The starting design was a 114-residue nanobody directed at an alpha/beta fold superfamily hydrolase from Pseudomonadota. It sat with CDR2 against a target helix, and with CDR3 and part of its framework around a tryptophan-bearing loop. All structures and outcomes here were computed, and none was tested experimentally.

Target sequence, possibly a single domain: MNKPQPHHLVIFSHGKESGPWGGKITRLAEVASTCGCDILSVDYQGMESAEQRITTCLDSIPEISGKLILVGSSMGAYVSIEVSQQVNPAGLFLLAPALGIPGYPNPSPKAVATSISVSHGWHDELIPAQVATNWAREHNATCHLYNDDHRLLNVIDQICVEFRYFLDSLLAV

Starting nanobody, numbered sequentially rather than by an antibody scheme: QVQLQESGGGLVQAGGSLRLSCAASGSSISDDAMGWYRQAPGKQREFVAISLISSNLAAGSVKGRFTISRDNAKNTVYLQMNSLEPEDTAVYYCNVYRDNRQYWGQGTQVTVSA

Structure prediction before any mutation:
């Protein structure tokens, strides 16, 4: 008899001025689904503070039998990094993480995850690419730099390819 | 401004089926993500299913039992619910995601008896 398949979950956290089904999250959620993962896109709209969003994410995580993967964009990436400290996910996949921003509780938050991937644009005018690459180096994260801005919309196809590879690698074992 | 009206709820025995409808008015929904959420008494509203432009996704708890579909000519989205369980009892809300805003219907009650 074959063992039951694990119930893997990907949790998406959107940025400050977006929502749970924006274009990037929609594309990545479709990839996660084709990889056999359950998905949860948390709705943070109306929540202004990073602290409230972190609490909301933690409260949203159900019991699962498989691996947990956190995916976040901009402010949602910051939330995902902070949440990782408490849940130690198998994977942390970050798009244009909101790092080095004055007024955030921790401008350089520590991540806890088995595998970490960062995607960032060379022309990001909100988060300088050097901030993202320094953070990625400090965390032994894979870092992908693209010819794009903070939104990463021109390279979303390439990011989806990398996300598929990221999930396939994590879920193979 | 888009307005949403759910229908098709009711009382059904466990193991039964229902089809919910959500009719949109005020503008076309053909370019929007449209979804279903549900809220049981005393619980938070939870995601059930979403129809994206090119694909459909469902929550793990209803995967294989619930199917979302849409008819753009009728400006309507549907939720086919099969193999209903008492735990599916809730008010079901239709939702449109447009321009980083969410628009909600008034809800339709689904009650699944043992």
């Amino acid at each position: 008899m074959n063992k039951p398949q694990p119930h893997h979950l990907v949790i998406f956290s959107h940025g400050k001025e977006s929502g749970p089904w924006g274009g990037k999250i929609t594309r990545l959620a479709e990839v996660a689904s084709t990889c056999g993962c359950d998905i949860l896109s948390v709705d943070y709209q109306g929540m202004e503070s990073a602290e409230q969003r972190i609490t909301t994410c933690l409260d949203s995580i159900p019991e699962i039998s498989g691996k947990l993967i956190l995916v976040g964009s901009s402010m949602g990436a910051y939330v995902s990094i902070e949440v990782s400290q408490q849940v130690n996910p198998a994977g942390l996949f970050l798009l244009a993480p909101a790092l080095g921003i004055p007024g955030y509780p921790n401008p350089s938050p520590k991540a806890v995850a088995t595998s970490i991937s960062v995607s960032h644009g060379w022309h990001d005018e909100l988060i300088p690419a050097q901030v993202a690459t320094n953070w990625a180096r400090e965390h032994n994260a894979t870092c992908h730099l693209y010819n794009d801005d903070h939104r990463l919309l021109n390279v979303i196809d390439q990011i989806c390819v990398e996300f598929r590879y990221f999930l396939d690698s994590l879920l193979a074992v | 401004q888009v307005q949403l009206q759910e229908s098709g709820g009711g009382l059904v025995q466990a193991g039964g089926s229902l089809r919910l409808s959500c009719a949109a008015s005020g503008s076309s929904i053909s370019d929007d993500a449209m979804g279903w959420y549900r809220q049981a008494p005393g619980k938070q509203r939870e995601f059930v299913a979403i129809s994206l432009i090119s694909s459909n996704l469902a929550a793990g708890s209803v995967k294989g039992r619930f199917t979302i579909s849409r008819d753009n000519a009728k400006n309507t989205v549907y939720l086919q619910m099969n193999s209903l369980e008492p735990e599916d009892t809730a008010v079901y809300y239709c939702n449109v995601y447009r321009d980083n805003r969410q628009y909600w219907g008034q809800g339709t009650q689904v009650t699944v008896s043992a």

Target W21 took a hydrogen bond from binder Y37 and was enclosed by binder F47, I50, L57 and Y97. In CDR2, L52, S54 and S55 met target E30 on the helix. In CDR3, Y97, N100 and Q102 reached target loop residues 17–22, D43 and Q45, while framework K63 formed a salt bridge with target D38. This design was the first template, the best design so far, on which each mutant was built and against which it was judged.

With I50->T and Y97->R applied, predicted binding was greatly reduced. No reliable pose emerged. Binder I50 had lain against target W21, while Y97 had covered target G19 through G22 and hydrogen-bonded to the G19 backbone. A smaller polar residue and a flexible charged one probably made poor partners for the tryptophan ring.

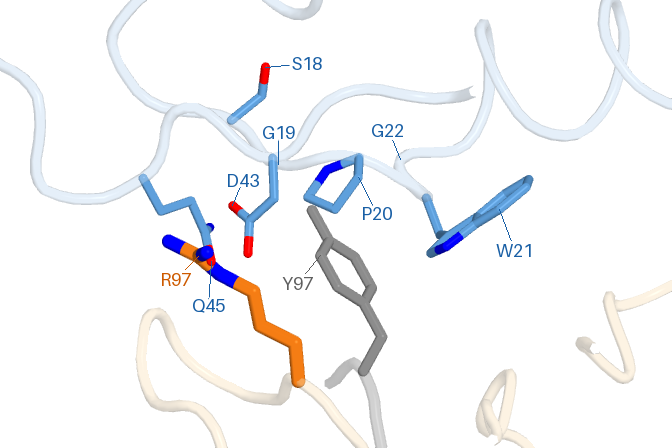
Y97->R overlaid on the template's pose near target G19, P20 and W21, with the old side chain gray, the new one orange and target residues blue. Here and below, any dashes link polar atoms that lie close in one sampled model; the description keeps to bonds found in a majority of the models.

The mutant combining Y97->R with N100->L was dropped, as it was predicted to bind far worse. Again the model could not place the binder with confidence. Besides removing the tyrosine, this mutant lost the amide of binder N100, which had hydrogen-bonded to the backbone of target E17. A leucine side chain cannot do this.

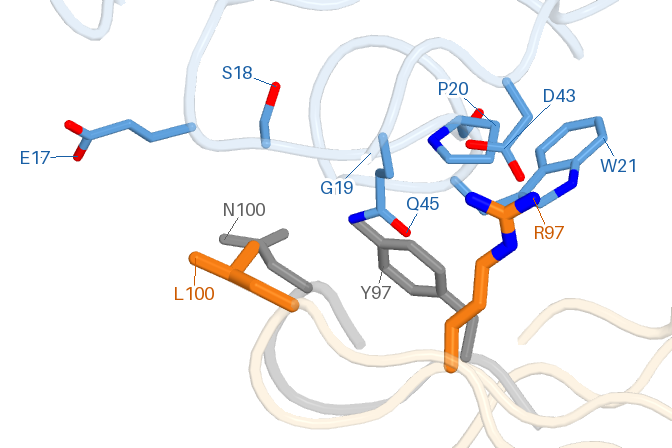
Y97->R and N100->L overlaid on the template's pose near target E17, S18 and W21.

For the binder carrying S55->L and N100->D, computed association was strongly disfavored relative to the template. The pose shifted, with binder D100 forming a salt bridge to target R151 and L55 resting on target S33. Binder Y37 and F47 lost hold of target W21, and the new charge pair apparently did not compensate.

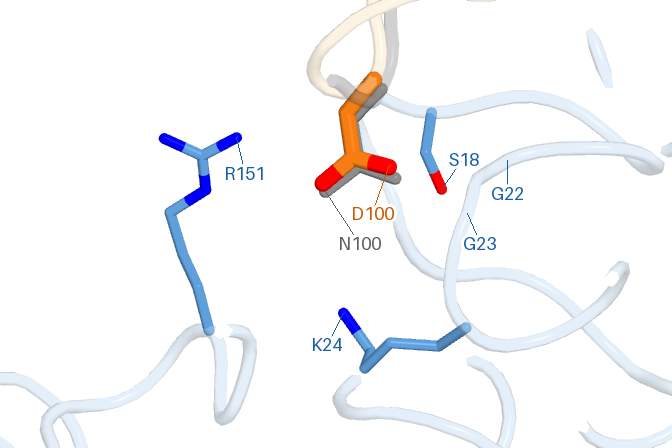
N100->D near target S18 and R151, with the old binder overlaid on the new pose.

Introducing L52->Y, L57->Y and Q102->T sharply lowered expected binding. No dependable pose was found. Binder L52 had fitted against target T26 and E30, and L57 against target W21, A29 and I39, where tyrosines may have been too bulky. Threonine may also have been too short to reach target D43 and Q45 as Q102 had.

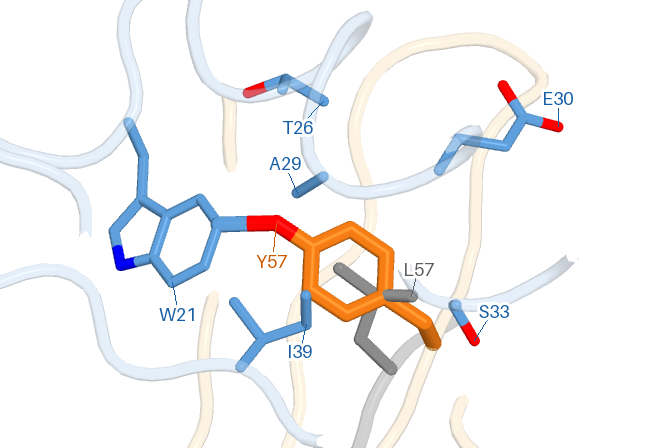
L57->Y near target W21, A29 and I39.

The S54->N, S55->N mutant brought no clear gain or loss in predicted binding, and the template was retained. Both binder serines had hydrogen-bonded to target E30. N54 made no lasting contact and N55 merely leaned on the glutamate, suggesting that those hydrogen bonds were dispensable.

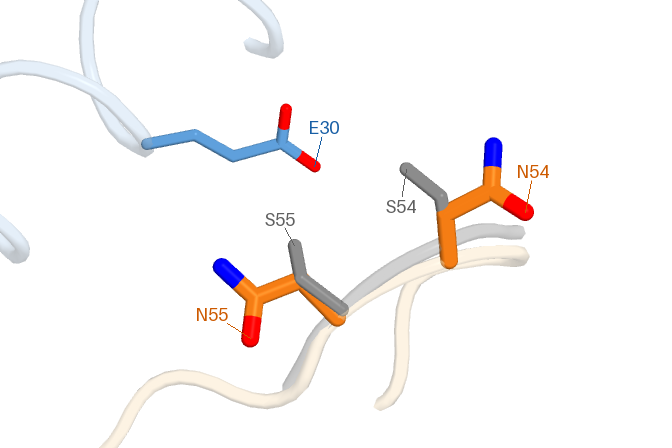
S54->N and S55->N beside target E30.

With L57->M, Y97->H and N100->L together, modelled association fell far below the template's. The binder moved: H97 met target W21 and T26 instead of spanning the loop, and L100 settled against target G23, R27, L153 and I156. Binder M57 still touched target W21 and I39, but Y37 lost its hydrogen bond to W21. The new hydrophobic contacts seemed a poor trade for the original CDR3 fit.

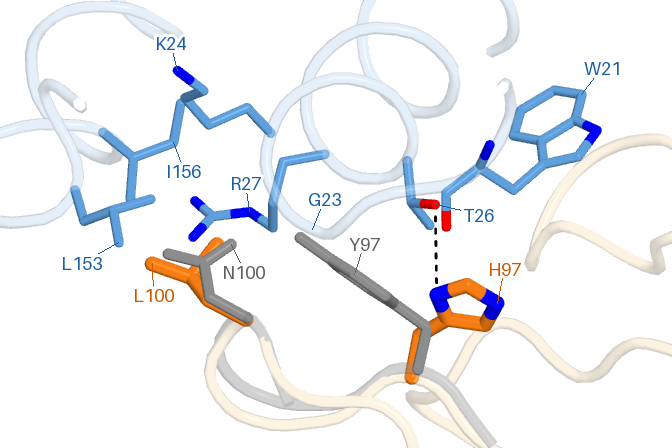
Y97->H and N100->L near target W21, T26 and L153, with the old binder overlaid on the new pose.

With S55->R and N100->F applied, binding was predicted to be much weaker. Arginine might have paired with target E30, but no trustworthy pose formed to show this. Phenylalanine put a large nonpolar ring where binder N100 had met target E17, S18 and Q45, a plausible mismatch for that polar site.

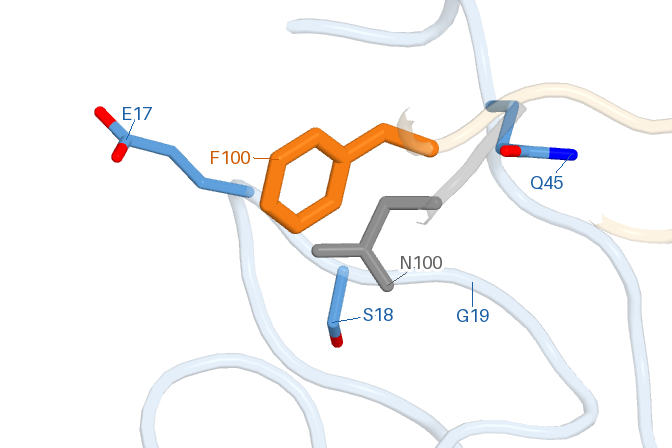
N100->F near target E17, S18 and Q45.

The A33->P, S54->H mutant was predicted to bind better and became the template. Binder A33 in CDR1 had made no stable contact, whereas P33 packed against target W21, as L52 now did too. Binder H54 lay against target E30 and hydrogen-bonded to it through its own backbone. Fuller burial of the tryptophan may have helped, although the two changes were not tested apart.

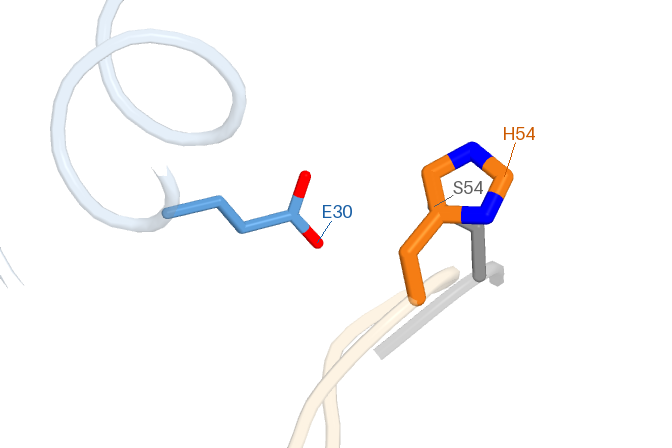
S54->H beside target E30.

For the binder carrying L57->A, N100->G and Q102->K, predicted association was heavily disfavored. Its position on the target was uncertain. Alanine removed most of the side chain that had touched target W21 and I39, and glycine removed the one against target S18. Lysine might suit target D43 in charge, but it cannot both donate and accept hydrogen bonds as binder Q102 could.

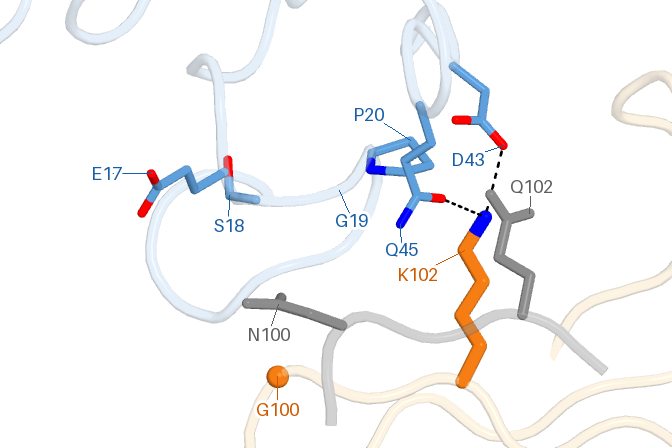
Q102->K and N100->G near target S18, D43 and Q45.

Applying H54->E and Q102->N greatly reduced expected binding. Binder E54 kept the backbone hydrogen bond to target E30 but lost the packing, and the neighboring negative charges may have repelled each other. The shorter N102 still bonded to target D43 and Q45, yet no longer lay against target P20 as Q102 had in this template.

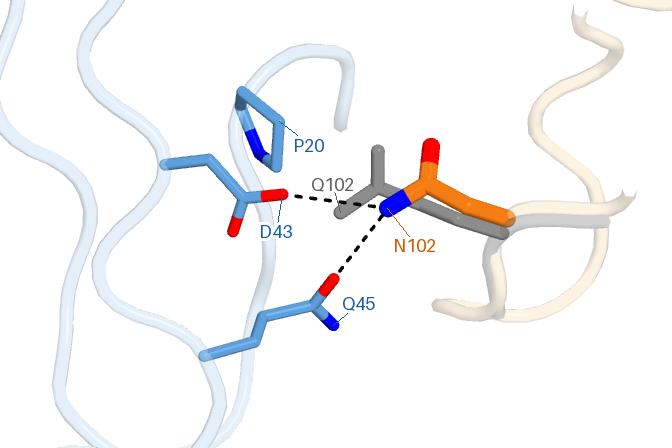
Q102->N near target P20, D43 and Q45.

The I53->K, S55->Q mutant was kept as the new template, with stronger predicted binding. Binder Q55 hydrogen-bonded to the backbone of target E30 and to target S33 and T34, reaching farther along the helix than serine had. Binder K53, like the isoleucine, only grazed E30, though its positive charge may have suited this acidic neighborhood.

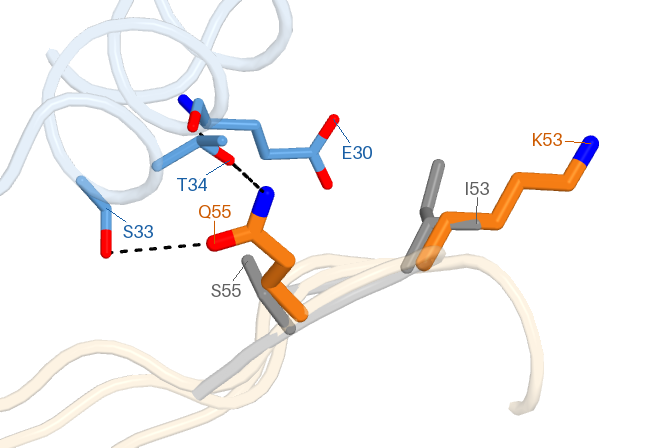
S55->Q and I53->K near target E30, S33 and T34.

With L57->V and Q102->N, computed association was less favorable than the template's. Binder V57 kept target I39 but lost W21, and N102 kept target D43 but lost P20 and Q45. A new backbone hydrogen bond from binder K53 to target E30 apparently did not offset the shortened side chains.

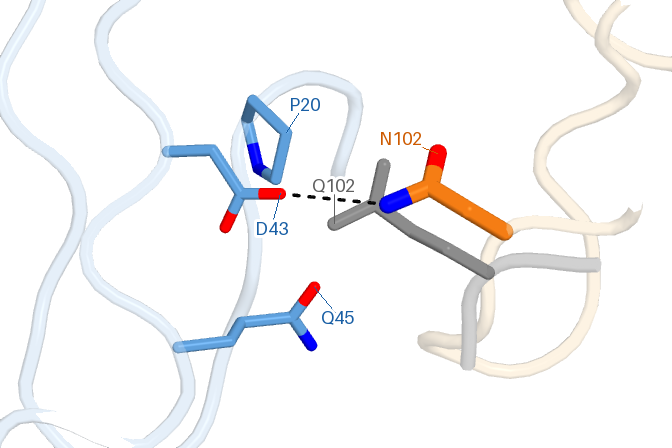
Q102->N beside target P20, D43 and Q45.

With D31->N, L57->V and A58->P applied, predicted binding dropped steeply. Binder positions 31 and 58 had no persistent target contact before or after, V57 still touched target W21 and I39, and K53 gained a backbone hydrogen bond to target E30. The contacts did not explain the loss.

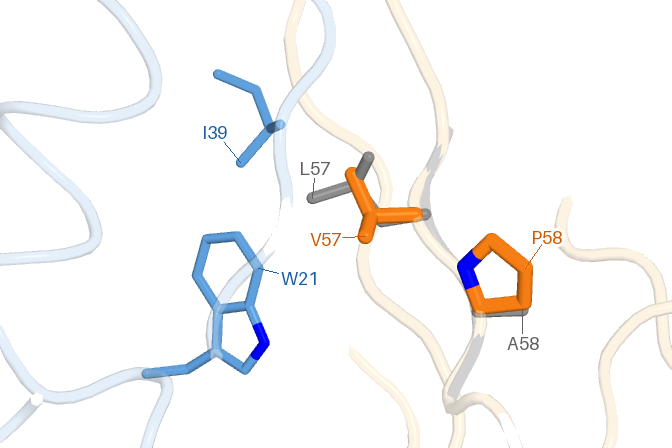
L57->V and A58->P near target W21 and I39, with the old binder overlaid on the new pose.

The Q55->Y, Y97->I mutant was discarded, being predicted to bind far worse. It gave no convincing pose. Tyrosine replaced the flexible binder amide that had bonded to target E30, S33 and T34. Isoleucine, although hydrophobic, lacked the flat ring and hydroxyl with which binder Y97 had engaged target G19 through G22.

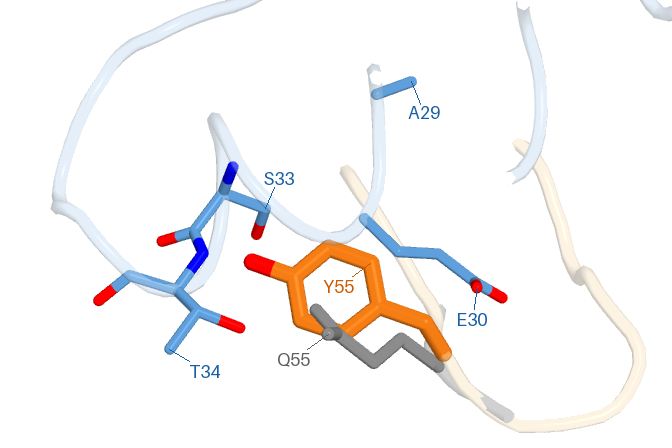
Q55->Y overlaid on the template's pose near target E30, S33 and T34.

For the binder carrying M34->A, L57->V and A58->P, predicted association was favored over the template, which it replaced. Binder A34 and P58 had no steady target contact, and V57 retained only target I39. Binder K53 and Q55 gained hydrogen bonds from their backbones to target E30, while Q55 lost those to the E30 backbone and target S33. Since L57->V and A58->P had fared badly alongside D31->N, the difference lay in keeping D31, shrinking M34, or both, perhaps through the shape of CDR1.

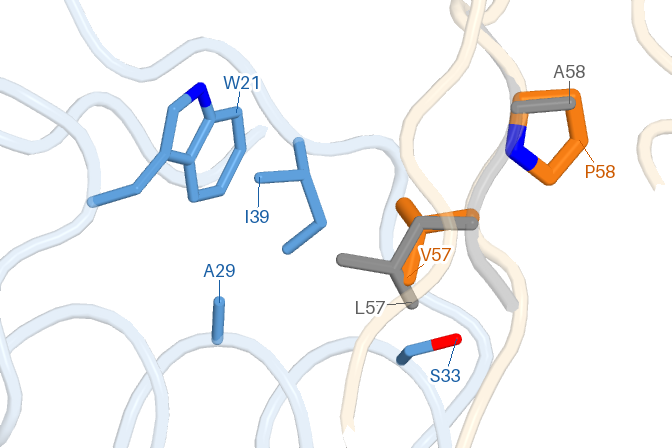
L57->V and A58->P near target W21, A29 and I39.

This mutant was the best design overall, with a confidently modelled interface and far better predicted binding than the start. It carried A33->P, M34->A, I53->K, S54->H, S55->Q, L57->V and A58->P.

Final sequence: QVQLQESGGGLVQAGGSLRLSCAASGSSISDDPAGWYRQAPGKQREFVAISLKHQNVPAGSVKGRFTISRDNAKNTVYLQMNSLEPEDTAVYYCNVYRDNRQYWGQGTQVTVSA

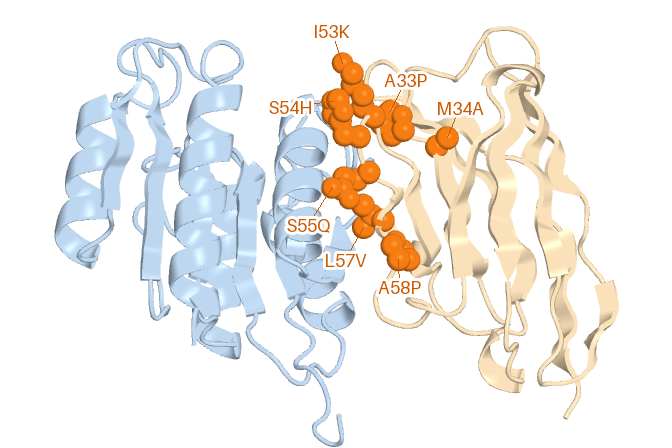
The final complex, with the target pale blue, the binder pale orange and side chains that differ from the start as orange spheres.

The predictions favored a binder that enclosed target W21 with nonpolar and aromatic side chains at P33, F47, I50, L52 and Y97, plus a hydrogen bond from Y37. Along the target helix, they favored binder residues 53–55 offering their backbone to E30, with histidine packed against it and glutamine reaching target T34. A modest aliphatic residue at binder position 57 covered target I39, and framework R45 and K63 paired with target D43 and D38.

In CDR3, the predictions favored keeping tyrosine at 97 across the target loop, asparagine at 100 beside target E17 and S18, and glutamine at 102 for target P20, D43 and Q45. Every mutant altering one of these fared worse, although always with other changes present. With the same caveat, the predictions argued against tyrosines at binder positions 52, 55 and 57, and against an acidic side chain facing target E30.